# Antibody Fv designs against a Pseudomonas FimD/PapC C-terminal domain-containing protein

Target sequence: MPRRGAVVKASFAASRSEKALLNVRLKDGKQPPFGTPITNEKGASAGVVGQAGQVLLSVGEGKVYQMKWGEKAEQSCRIELDVSKALLVDGYRVADAVCK

Starting Fv, numbered sequentially along each chain: VH: QVQLVQSGAEVKKPGSSVKVSCKASGGNSNVPEVGWVRQAPGQGLEWVGSVYSFLGSANYARKFQGRVTITADKSSNIAYMELTSLRFEDTAVYYCARILNYAGIDSPSPGAFWLDVWGQGTTVTVSS VL: QSALTQPPSASGSPGQSVTISCTGTYNDIGKYDGVSWYQQHAGKVPKLMIFEVSKRPSGVPDRFSGSKSGNTASLTVSGLQAEDEADYYCSSPVGESRHMVFGGGTKLTVL

Here is the predicted structure of the unmutated complex.
């Protein structure tokens, strides 16, 4: 009984607009490398670049996300995102993003 | 550069169906969301609907609800628009287009989207 | 879906400016900053000229500008050139889903 109620409450919290589906491109229009980690402003993991630049992003309080796939300056970039401005599609916040 | 290439022209009889394809190719060929717009001869642009390919989620303009089905095959980067129970007034050029929307910090409002890359159009003629 | 009203025609001489209006309602143009403008030459596909009211895609000359006031958006073409002769359509999102309405189009003639 108590565990079931707690699981339901946590499930509802996890299902609201704390996730975003992004289609990420680099400033030159190319896809970021598959498997590139994405971190939030606190350096915690927020997602990973999937196929075709698709990202399921964990959205927190901050609006800036970092991608890095190498040690050279051109192998890193930033995404600035305001999820409240992304439209809902089938319950997901979706948007296009350019990582600069 | 991304390009949208549509299937060829169709001549159909009233009451039949047509299915138009739209394939993304070239450059970064990821086109996660596709919109469909038609233009009857001598007329303006008219919104038909859209699909978000990753989720398979579609939206249709009220005028077409019940007669149109818009789908996407994410593995092939092809979107489809099928229109059934064709009428003479469905004679038009049907365009697919890439939908963009950004949710950056400087975006002005939720819900803004636009059509930045257009297919070449598919002429559908409904005649007896 | 004739939600947006445009004049059916507009004209100007080379080098002059022409402004095309697009009037909607609070629930489209007034509420959202999502107006787009599309240029279509005869027999050609539409081309995006303006998005988010006033932003230009790369490659669109700055003599094309957009604005809005209340429920009316405007496209201004300055330094008019013969190649600007085309049909122009405005569009706006409606509501909070993927719905869009277009204006009826304006045929721009360069005299």
């Amino acid at each position: 009984m108590p565990r079931r109620g707690a699981v339901v409450k946590a499930s509802f919290a996890a299902s609201r607009s704390e996730k975003a589906l992004l289609n990420v491109r680099l400033k030159d229009g190319k896809q970021p490398p598959f498997g590139t980690p994405i971190t939030n402003e606190k350096g915690a993991s927020a997602g990973v670049v999937g196929q075709a630049g698709q990202v399921l992003l964990s959205v927190g309080e901050g609006k800036v996300y970092q991608m890095k796939w190498g040690e050279k300056a051109e192998q890193s970039c930033r995404i600035e995102l305001d999820v409240s401005k992304a439209l809902l599609v089938d319950g997901y916040r979706v948007a296009d993003a350019v990582c600069k | 550069q991304v390009q949208l290439v549509q299937s060829g022209a169709e001549v159909k009889k009233p009451g039949s169906s047509v299915k138009v394809s739209c394939k993304a190719s070239g450059g970064n060929s990821n086109v996660p969301e596709v919109g469909w717009v038609r233009q009857a001869p001598g007329q303006g642009l008219e919104w038909v609907g859209s699909v978000y390919s990753f989720l398979g989620s579609a939206n249709y303009a009220r005028k077409f609800q019940g007669r149109v089905t818009i789908t996407a095959d994410k593995s092939s980067n092809i979107a489809y628009m099928e229109l059934t129970s064709l009428r003479f007034e469905d004679t038009a050029v049907y365009y697919c287009a890439r939908i963009l929307n950004y949710a950056g910090i400087d975006s002005p409002s939720p819900g803004a989207f636009w059509l930045d890359v257009w297919g070449q159009g598919t002429t559908v003629t409904v005649s007896s | 879906q004739s939600a947006l009203t445009q004049p059916p025609s507009a004209s100007g001489s080379p080098g002059q400016s022409v402004t095309i209006s697009c009037t909607g309602t609070y629930n489209d143009i007034g509420k959202y900053d999502g107006v787009s403008w599309y240029q279509q030459h005869a027999g050609k596909v539409p081309k995006l000229m303006i998005f988010e009211v006033s932003k230009r895609p790369s490659g669109v000359p700055d003599r094309f500008s957009g604005s809005k006031s209340g429920n009316t958006a405007s496209l201004t073409v300055s330094g008019l050139q013969a190649e600007d002769e085309a049909d122009y359509y405005c569009s706006s999102p409606v509501g909070e889903s993927r719905h869009m309405v277009f204006g009826g189009g304006t045929k721009l003639t360069v005299l």

Every structure here, and every gain, loss or tie in binding, is computed rather than measured.

## Heavy N101K and S107N

The first candidate swaps N to K at heavy position 101 and S to N at heavy position 107, both in CDR-H3. It is predicted to bind far worse than its parent, the starting design.

In the parent, heavy N101 and S107 form backbone hydrogen bonds with target D96 and K85, respectively. The candidate cannot be placed reliably on the target, so the fate of those bonds is unknown. Both swaps are dropped.

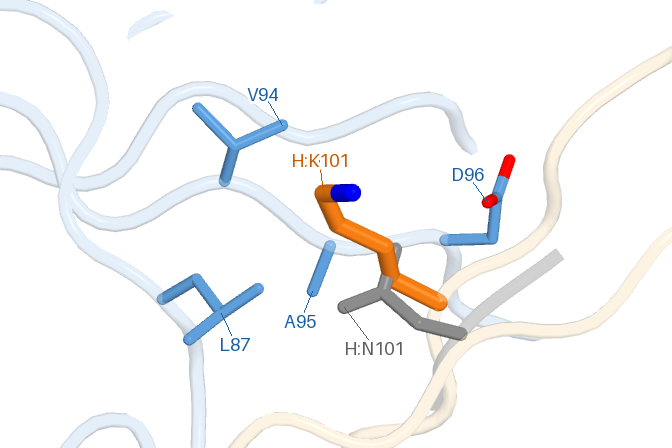
Heavy N101K, with the old side chain in gray, the new one in orange, and target L87, V94, A95 and D96 in blue. Here and below, any dashes link polar atoms that lie close in one sampled model; the description keeps to bonds found in a majority of the models.

## Heavy S57F and S109T

This candidate changes S to F at heavy position 57 (CDR-H2) and S to T at heavy position 109 (CDR-H3). The prediction places it far below the parent.

Heavy S57 sits against target D90 and hydrogen-bonds to it, while heavy S109 only grazes target K85. Phenylalanine has no hydroxyl to offer D90, but with two swaps and no dependable model of the complex, the cause stays open. The parent stands.

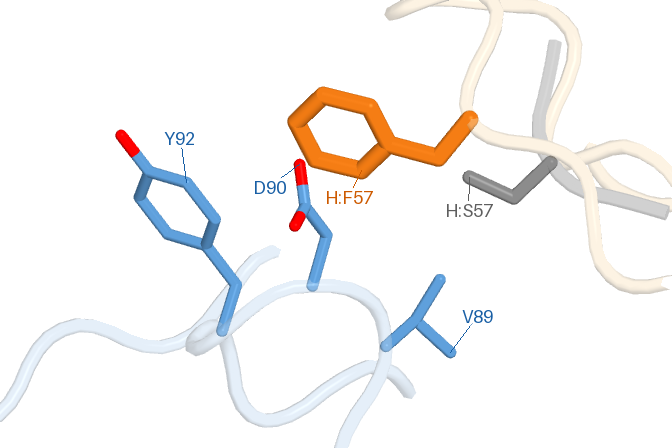
Heavy S57F with target V89, D90 and Y92.

## Heavy Y102D and D106S

CDR-H3 takes Y to D at heavy position 102 and D to S at heavy position 106. In terms of predicted binding, this is a step backward.

Heavy Y102 hydrogen-bonds to target R25 and lies against target D96 and V98, whereas heavy D106 just brushes target K85. The new binding arrangement is uncertain. Aspartate removes the ring and could bring a negative charge near D96, which may account for the loss. Neither swap is kept.

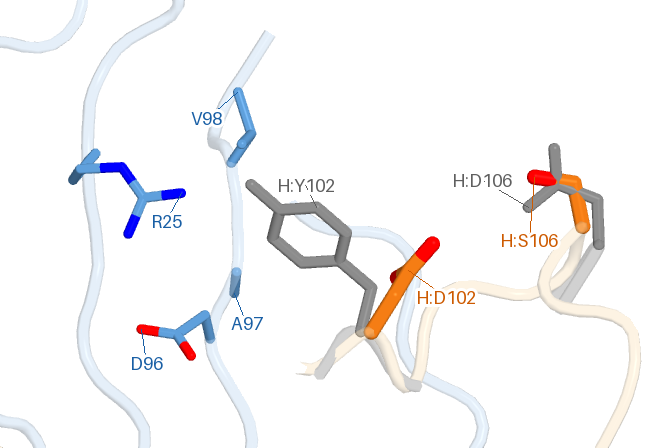
Heavy Y102D and D106S with target R25, D96, A97 and V98.

## Heavy S57R and L100R

The swaps are S to R at heavy position 57 and L to R at heavy position 100 (CDR-H3). The model suggests they make the Fv a weaker binder than the parent.

Heavy R57 replaces the serine's hydrogen bond with a salt bridge to target D90 and also contacts target V89. Heavy R100 trades the leucine's packing on target D96 for a salt bridge, and heavy R98 no longer sits near the like charge of target R25. These changes look favorable and do not explain the result, though desolvating and ordering long charged side chains can cost more than their pairing returns. The parent stays.

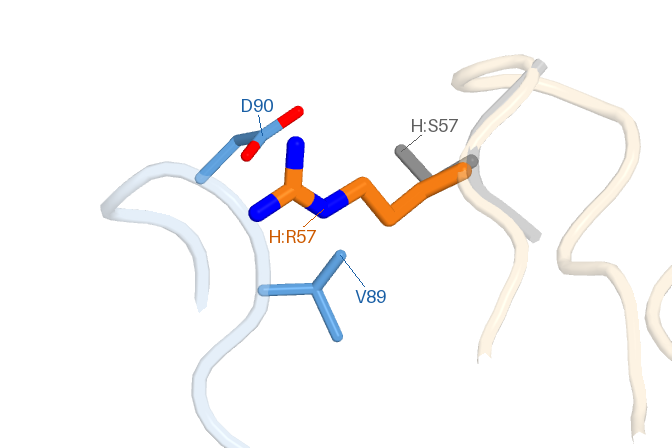
Heavy S57R with target V89 and D90.

## Heavy S57K and G104L

Changing S to K at heavy position 57 and G to L at heavy position 104 (CDR-H3) is expected to weaken binding.

Heavy K57 also forms a salt bridge with target D90 in place of the serine's hydrogen bond. Heavy L104, like the glycine, only skims target E80, D82 and K85. D90 may suit a short polar partner better, or CDR-H3 may need glycine's flexibility. Both swaps are discarded.

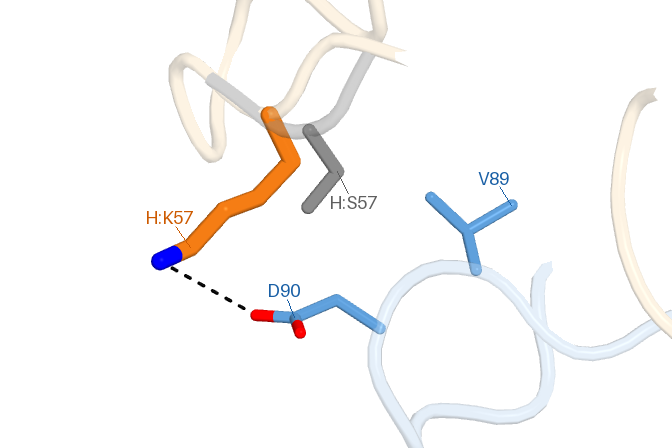
Heavy S57K with target V89 and D90.

## Heavy Y102R and light E96D

This candidate combines Y to R at heavy position 102 with E to D at light position 96 (CDR-L3). It is predicted to bind much worse than the parent.

No trustworthy pose emerges. Arginine gives up the tyrosine ring that rests on target D96 and V98, and it could be repelled by target R25. Light E96 has only marginal contact with target L87, so the heavy swap is the likelier cause, though this is not isolated. The parent is retained.

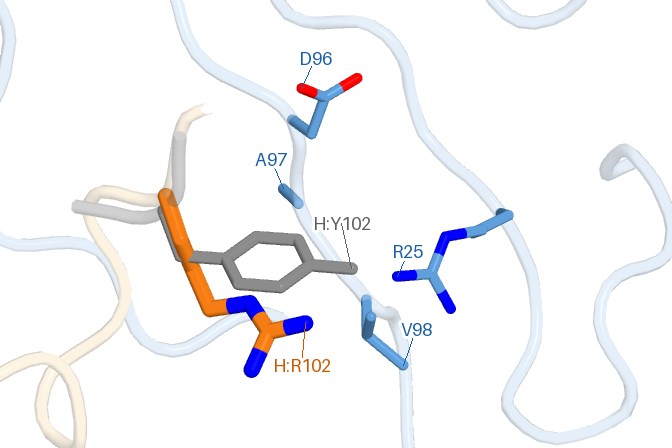
Heavy Y102R with target R25, D96, A97 and V98.

## Heavy N101Y

A single swap, N to Y at heavy position 101, puts predicted binding below the parent's.

Heavy Y101 keeps the backbone bonds to target D96 and adds packing on target L87, V94 and A95, while light R98 reaches target V89. However, neighboring heavy Y102 loses its packing on D96. A larger side chain at 101 may disturb the loop's fit, which would also agree with the lysine candidate. Asparagine stays.

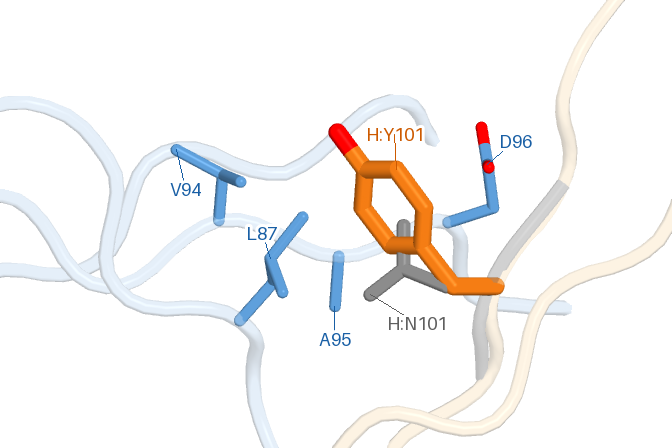
Heavy N101Y with target L87, V94, A95 and D96.

## Heavy P32H and S107D

Here the swaps are P to H at heavy position 32 (CDR-H1) and S to D at heavy position 107. For modelled binding, the pair is a setback.

Heavy P32 rests on target N23. Histidine keeps that contact, adds hydrogen bonds to N23 and the backbone of target A52, and touches target Q54. Heavy D107 preserves the backbone bond to target K85. The contacts do not account for the decline, and neither swap goes forward.

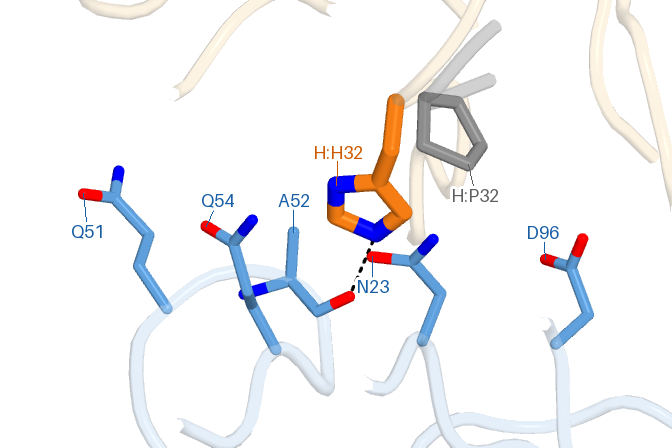
Heavy P32H with target N23, Q51, A52, Q54 and D96.

## Heavy Y102H

On its own, Y to H at heavy position 102 is predicted to leave the Fv less able to bind.

Histidine loses the hydrogen bond to target R25 and the packing on target V98, and hardly reaches target D96. Heavy R98 is no longer close to R25, but any relief of repulsion is not enough. Together with the aspartate and arginine candidates, this suggests that the site favors tyrosine's large, neutral ring. Tyrosine stays.

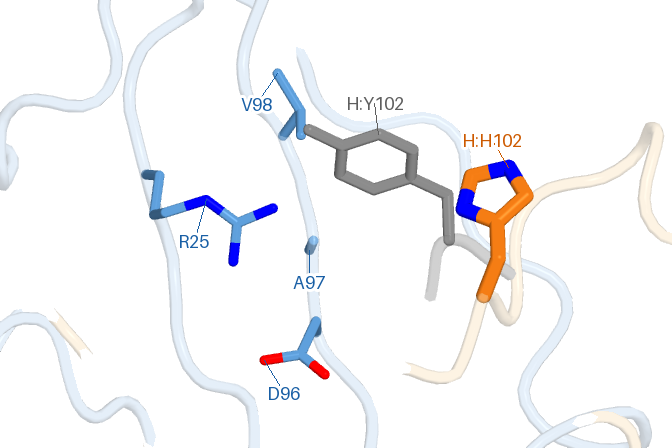
Heavy Y102H with target R25, D96, A97 and V98.

## Heavy P110G

Swapping P to G at heavy position 110, in CDR-H3, is expected to improve binding.

Glycine gives up most of the proline's contact with target K85, and heavy L55 comes off target V89. In return, light E96 forms a backbone-to-backbone hydrogen bond with target L88, and light R98 packs on V89. A smaller, more flexible residue may let CDR-L3 settle against this target strand. This candidate becomes the parent.

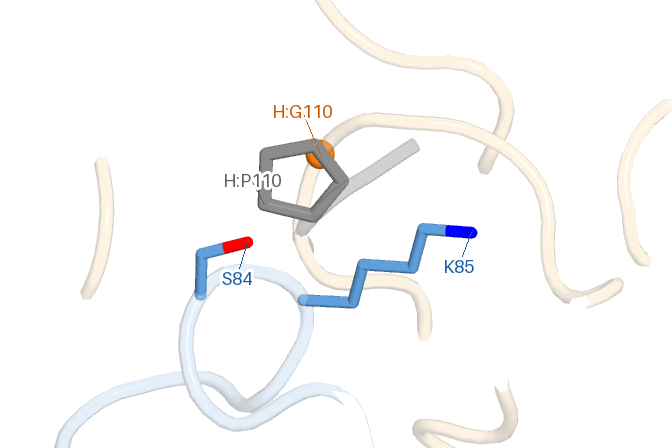
Heavy P110G with target S84 and K85.

## Heavy W114F and light P93A

This candidate has W to F at heavy position 114 (CDR-H3) and P to A at light position 93 (CDR-L3). It is predicted to bind better than the parent.

Heavy 114 has no lasting target contact before or after, and light 93 loses a faint one with target L87. Elsewhere, heavy N101 shifts its packing from target A95 to L87, and heavy L55 regains target V89. Heavy N28 exchanges a bond to the backbone of target G29 for packing on target Q31, and heavy S57 stops packing on target D90. The benefit is probably indirect, through loop positioning. Both swaps are carried forward.

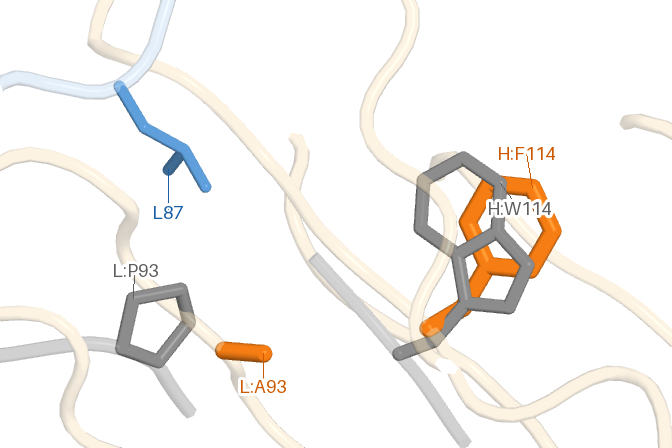
Light P93A and heavy W114F with target L87.

## Heavy G104N and G110F

With G to N at heavy position 104 and G to F at heavy position 110, the candidate falls below the parent in the prediction.

Both glycines have little or no target contact. Heavy N104 hydrogen-bonds with target K85 and V98 and packs on target A97 and V98, while heavy F110 covers target S84, K85 and L87. Heavy A103 and I105 gain backbone bonds, but packing is lost between heavy N101 and target L87, heavy A103 and target K85, and heavy N28 and target Q31. The added bulk may push CDR-H3 into a less favorable arrangement. Both glycines stay.

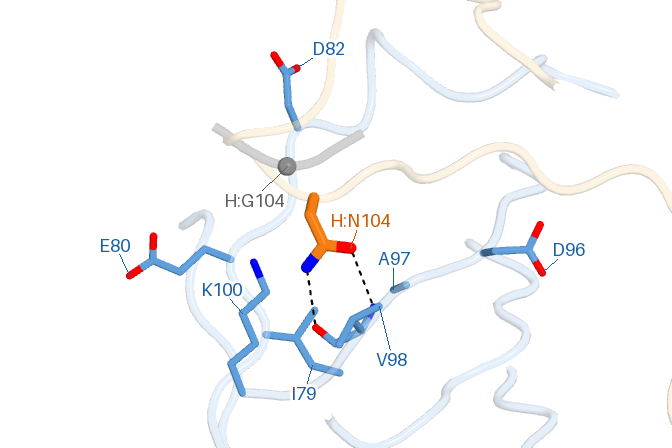
Heavy G104N with target I79, E80, D82, D96, A97, V98 and K100.

## Heavy E33F and G56Q

The swaps are E to F at heavy position 33 (CDR-H1) and G to Q at heavy position 56 (CDR-H2). In predicted binding, they are an improvement over the parent.

Heavy E33 scarcely meets target L87, whereas phenylalanine packs on it, a natural match of nonpolar side chains. Heavy 56 makes no persistent contact in either form. Heavy N28 also gains target K30, heavy F54 gains target N23, and heavy framework K74 hydrogen-bonds to target Q54. The phenylalanine is a plausible contributor, but it is not tested alone. This candidate is the new parent.

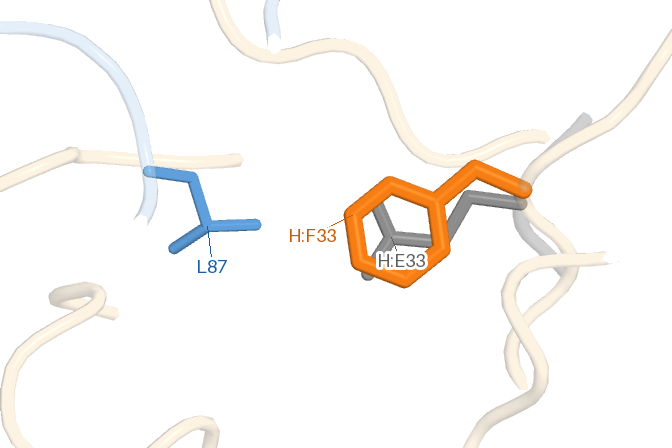
Heavy E33F with target L87.

## Heavy D106S

By itself, D to S at heavy position 106 leaves the Fv about equally able to bind in the model.

Both residues only brush target K85, so the negative charge seems to add little. This also points to Y102D as the cause of the earlier paired loss, although the parent has since changed. The swap is not adopted.

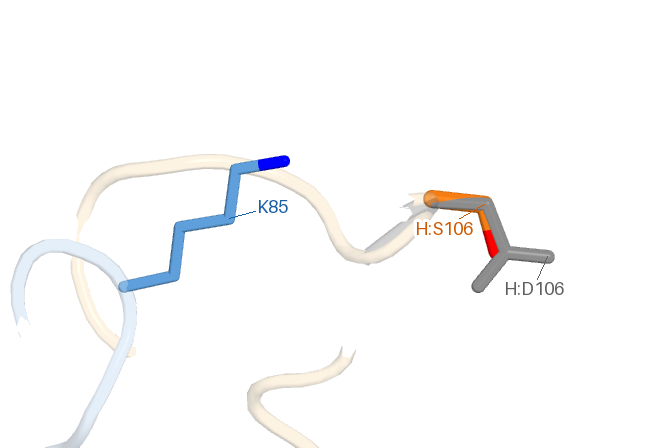
Heavy D106S with target K85.

## Heavy P108L and G111T

Changing P to L at heavy position 108 and G to T at heavy position 111, both in CDR-H3, is expected to reduce binding.

Heavy 108 stays at the fringe of target K85. Heavy T111 packs on target K85, A86 and L87, which glycine only grazes. That gain does not explain the loss, but proline and glycine both shape backbones, so the loop's conformation may suffer. The parent is unchanged.

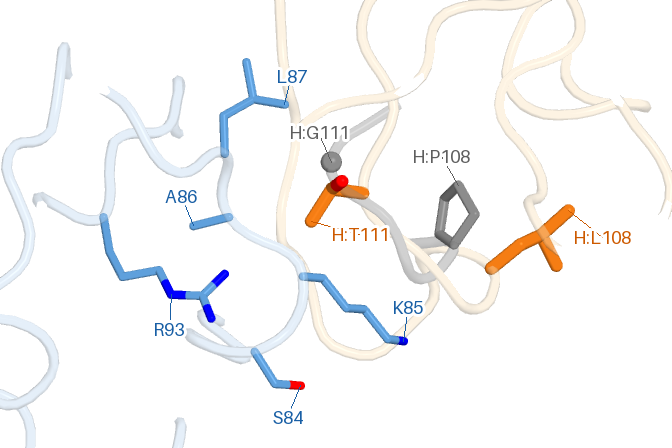
Heavy G111T and P108L with target S84, K85, A86, L87 and R93.

## Heavy S57D and G104V

This candidate swaps S to D at heavy position 57 and G to V at heavy position 104. It is predicted to bind far worse than the parent.

Heavy D57 touches target V89 and D90, but replaces the hydrogen bond to D90 with a like charge. Heavy V104 remains marginal to target E80, D82 and K85. The recently gained contacts of heavy N28, F54 and K74 disappear. Repulsion and a stiffer CDR-H3 could both contribute, and neither swap is kept.

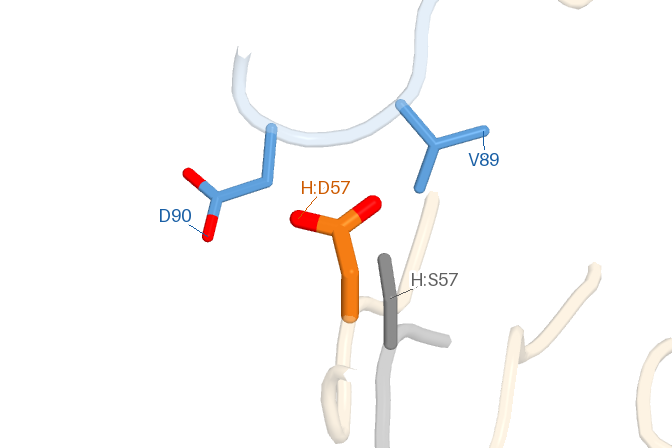
Heavy S57D with target V89 and D90.

## Heavy I105V

The swap of I to V at heavy position 105, in CDR-H3, comes out roughly level with the parent in the prediction.

Valine keeps the packing on target E80 and the backbone bond to target K85, but no longer reaches target K63, a contact that appears dispensable. Heavy N101 moves a hydrogen bond from the backbone of target L87 to that of target V94. Isoleucine is retained.

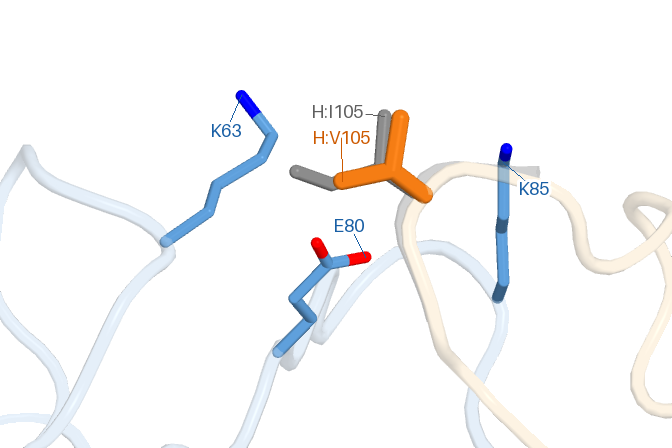
Heavy I105V with target K63, E80 and K85.

## The final design and what the target favors

The best design carries heavy E33F, G56Q, P110G and W114F, plus light P93A. It is predicted to bind far better than the starting Fv, with a confidently modelled interface.

Final sequence: VH: QVQLVQSGAEVKKPGSSVKVSCKASGGNSNVPFVGWVRQAPGQGLEWVGSVYSFLQSANYARKFQGRVTITADKSSNIAYMELTSLRFEDTAVYYCARILNYAGIDSPSGGAFFLDVWGQGTTVTVSS VL: QSALTQPPSASGSPGQSVTISCTGTYNDIGKYDGVSWYQQHAGKVPKLMIFEVSKRPSGVPDRFSGSKSGNTASLTVSGLQAEDEADYYCSSAVGESRHMVFGGGTKLTVL

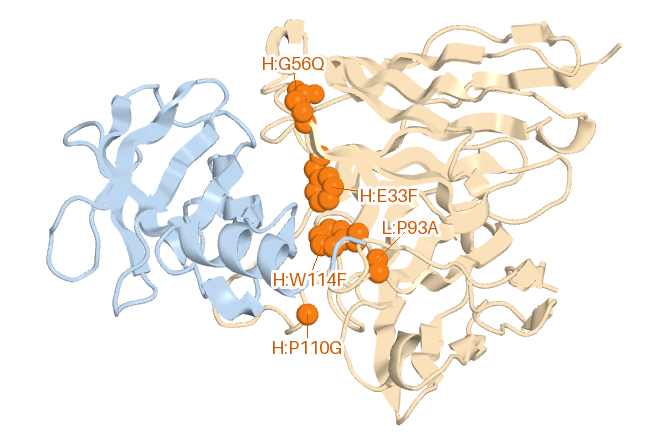
The final complex, with the target in pale blue, the Fv in pale orange and side chains that differ from the start as orange spheres.

The predictions favor nonpolar cover for the target's strands. Heavy F33, N101 and F113 meet target L87, while heavy Y52, F54 and L55 share target L21, V89, Y92 and V94. CDR-H3 attaches largely through backbone hydrogen bonds, from heavy N101 to target D96, heavy A103 to target D82, and heavy I105 and S107 to target K85.

Single swaps support a compact asparagine at heavy 101, tyrosine at heavy 102 and glycine at heavy 110, while heavy 105 accepts valine and heavy 106 accepts serine. Paired swaps suggest, less firmly, keeping a small hydroxyl at heavy 57 for target D90, and glycine at heavy 104 and 111.

The predictions disfavor added bulk in CDR-H3 and new charges facing target D90 or D96, even where salt bridges form. Extra contacts appear to help only when the loops keep their fit.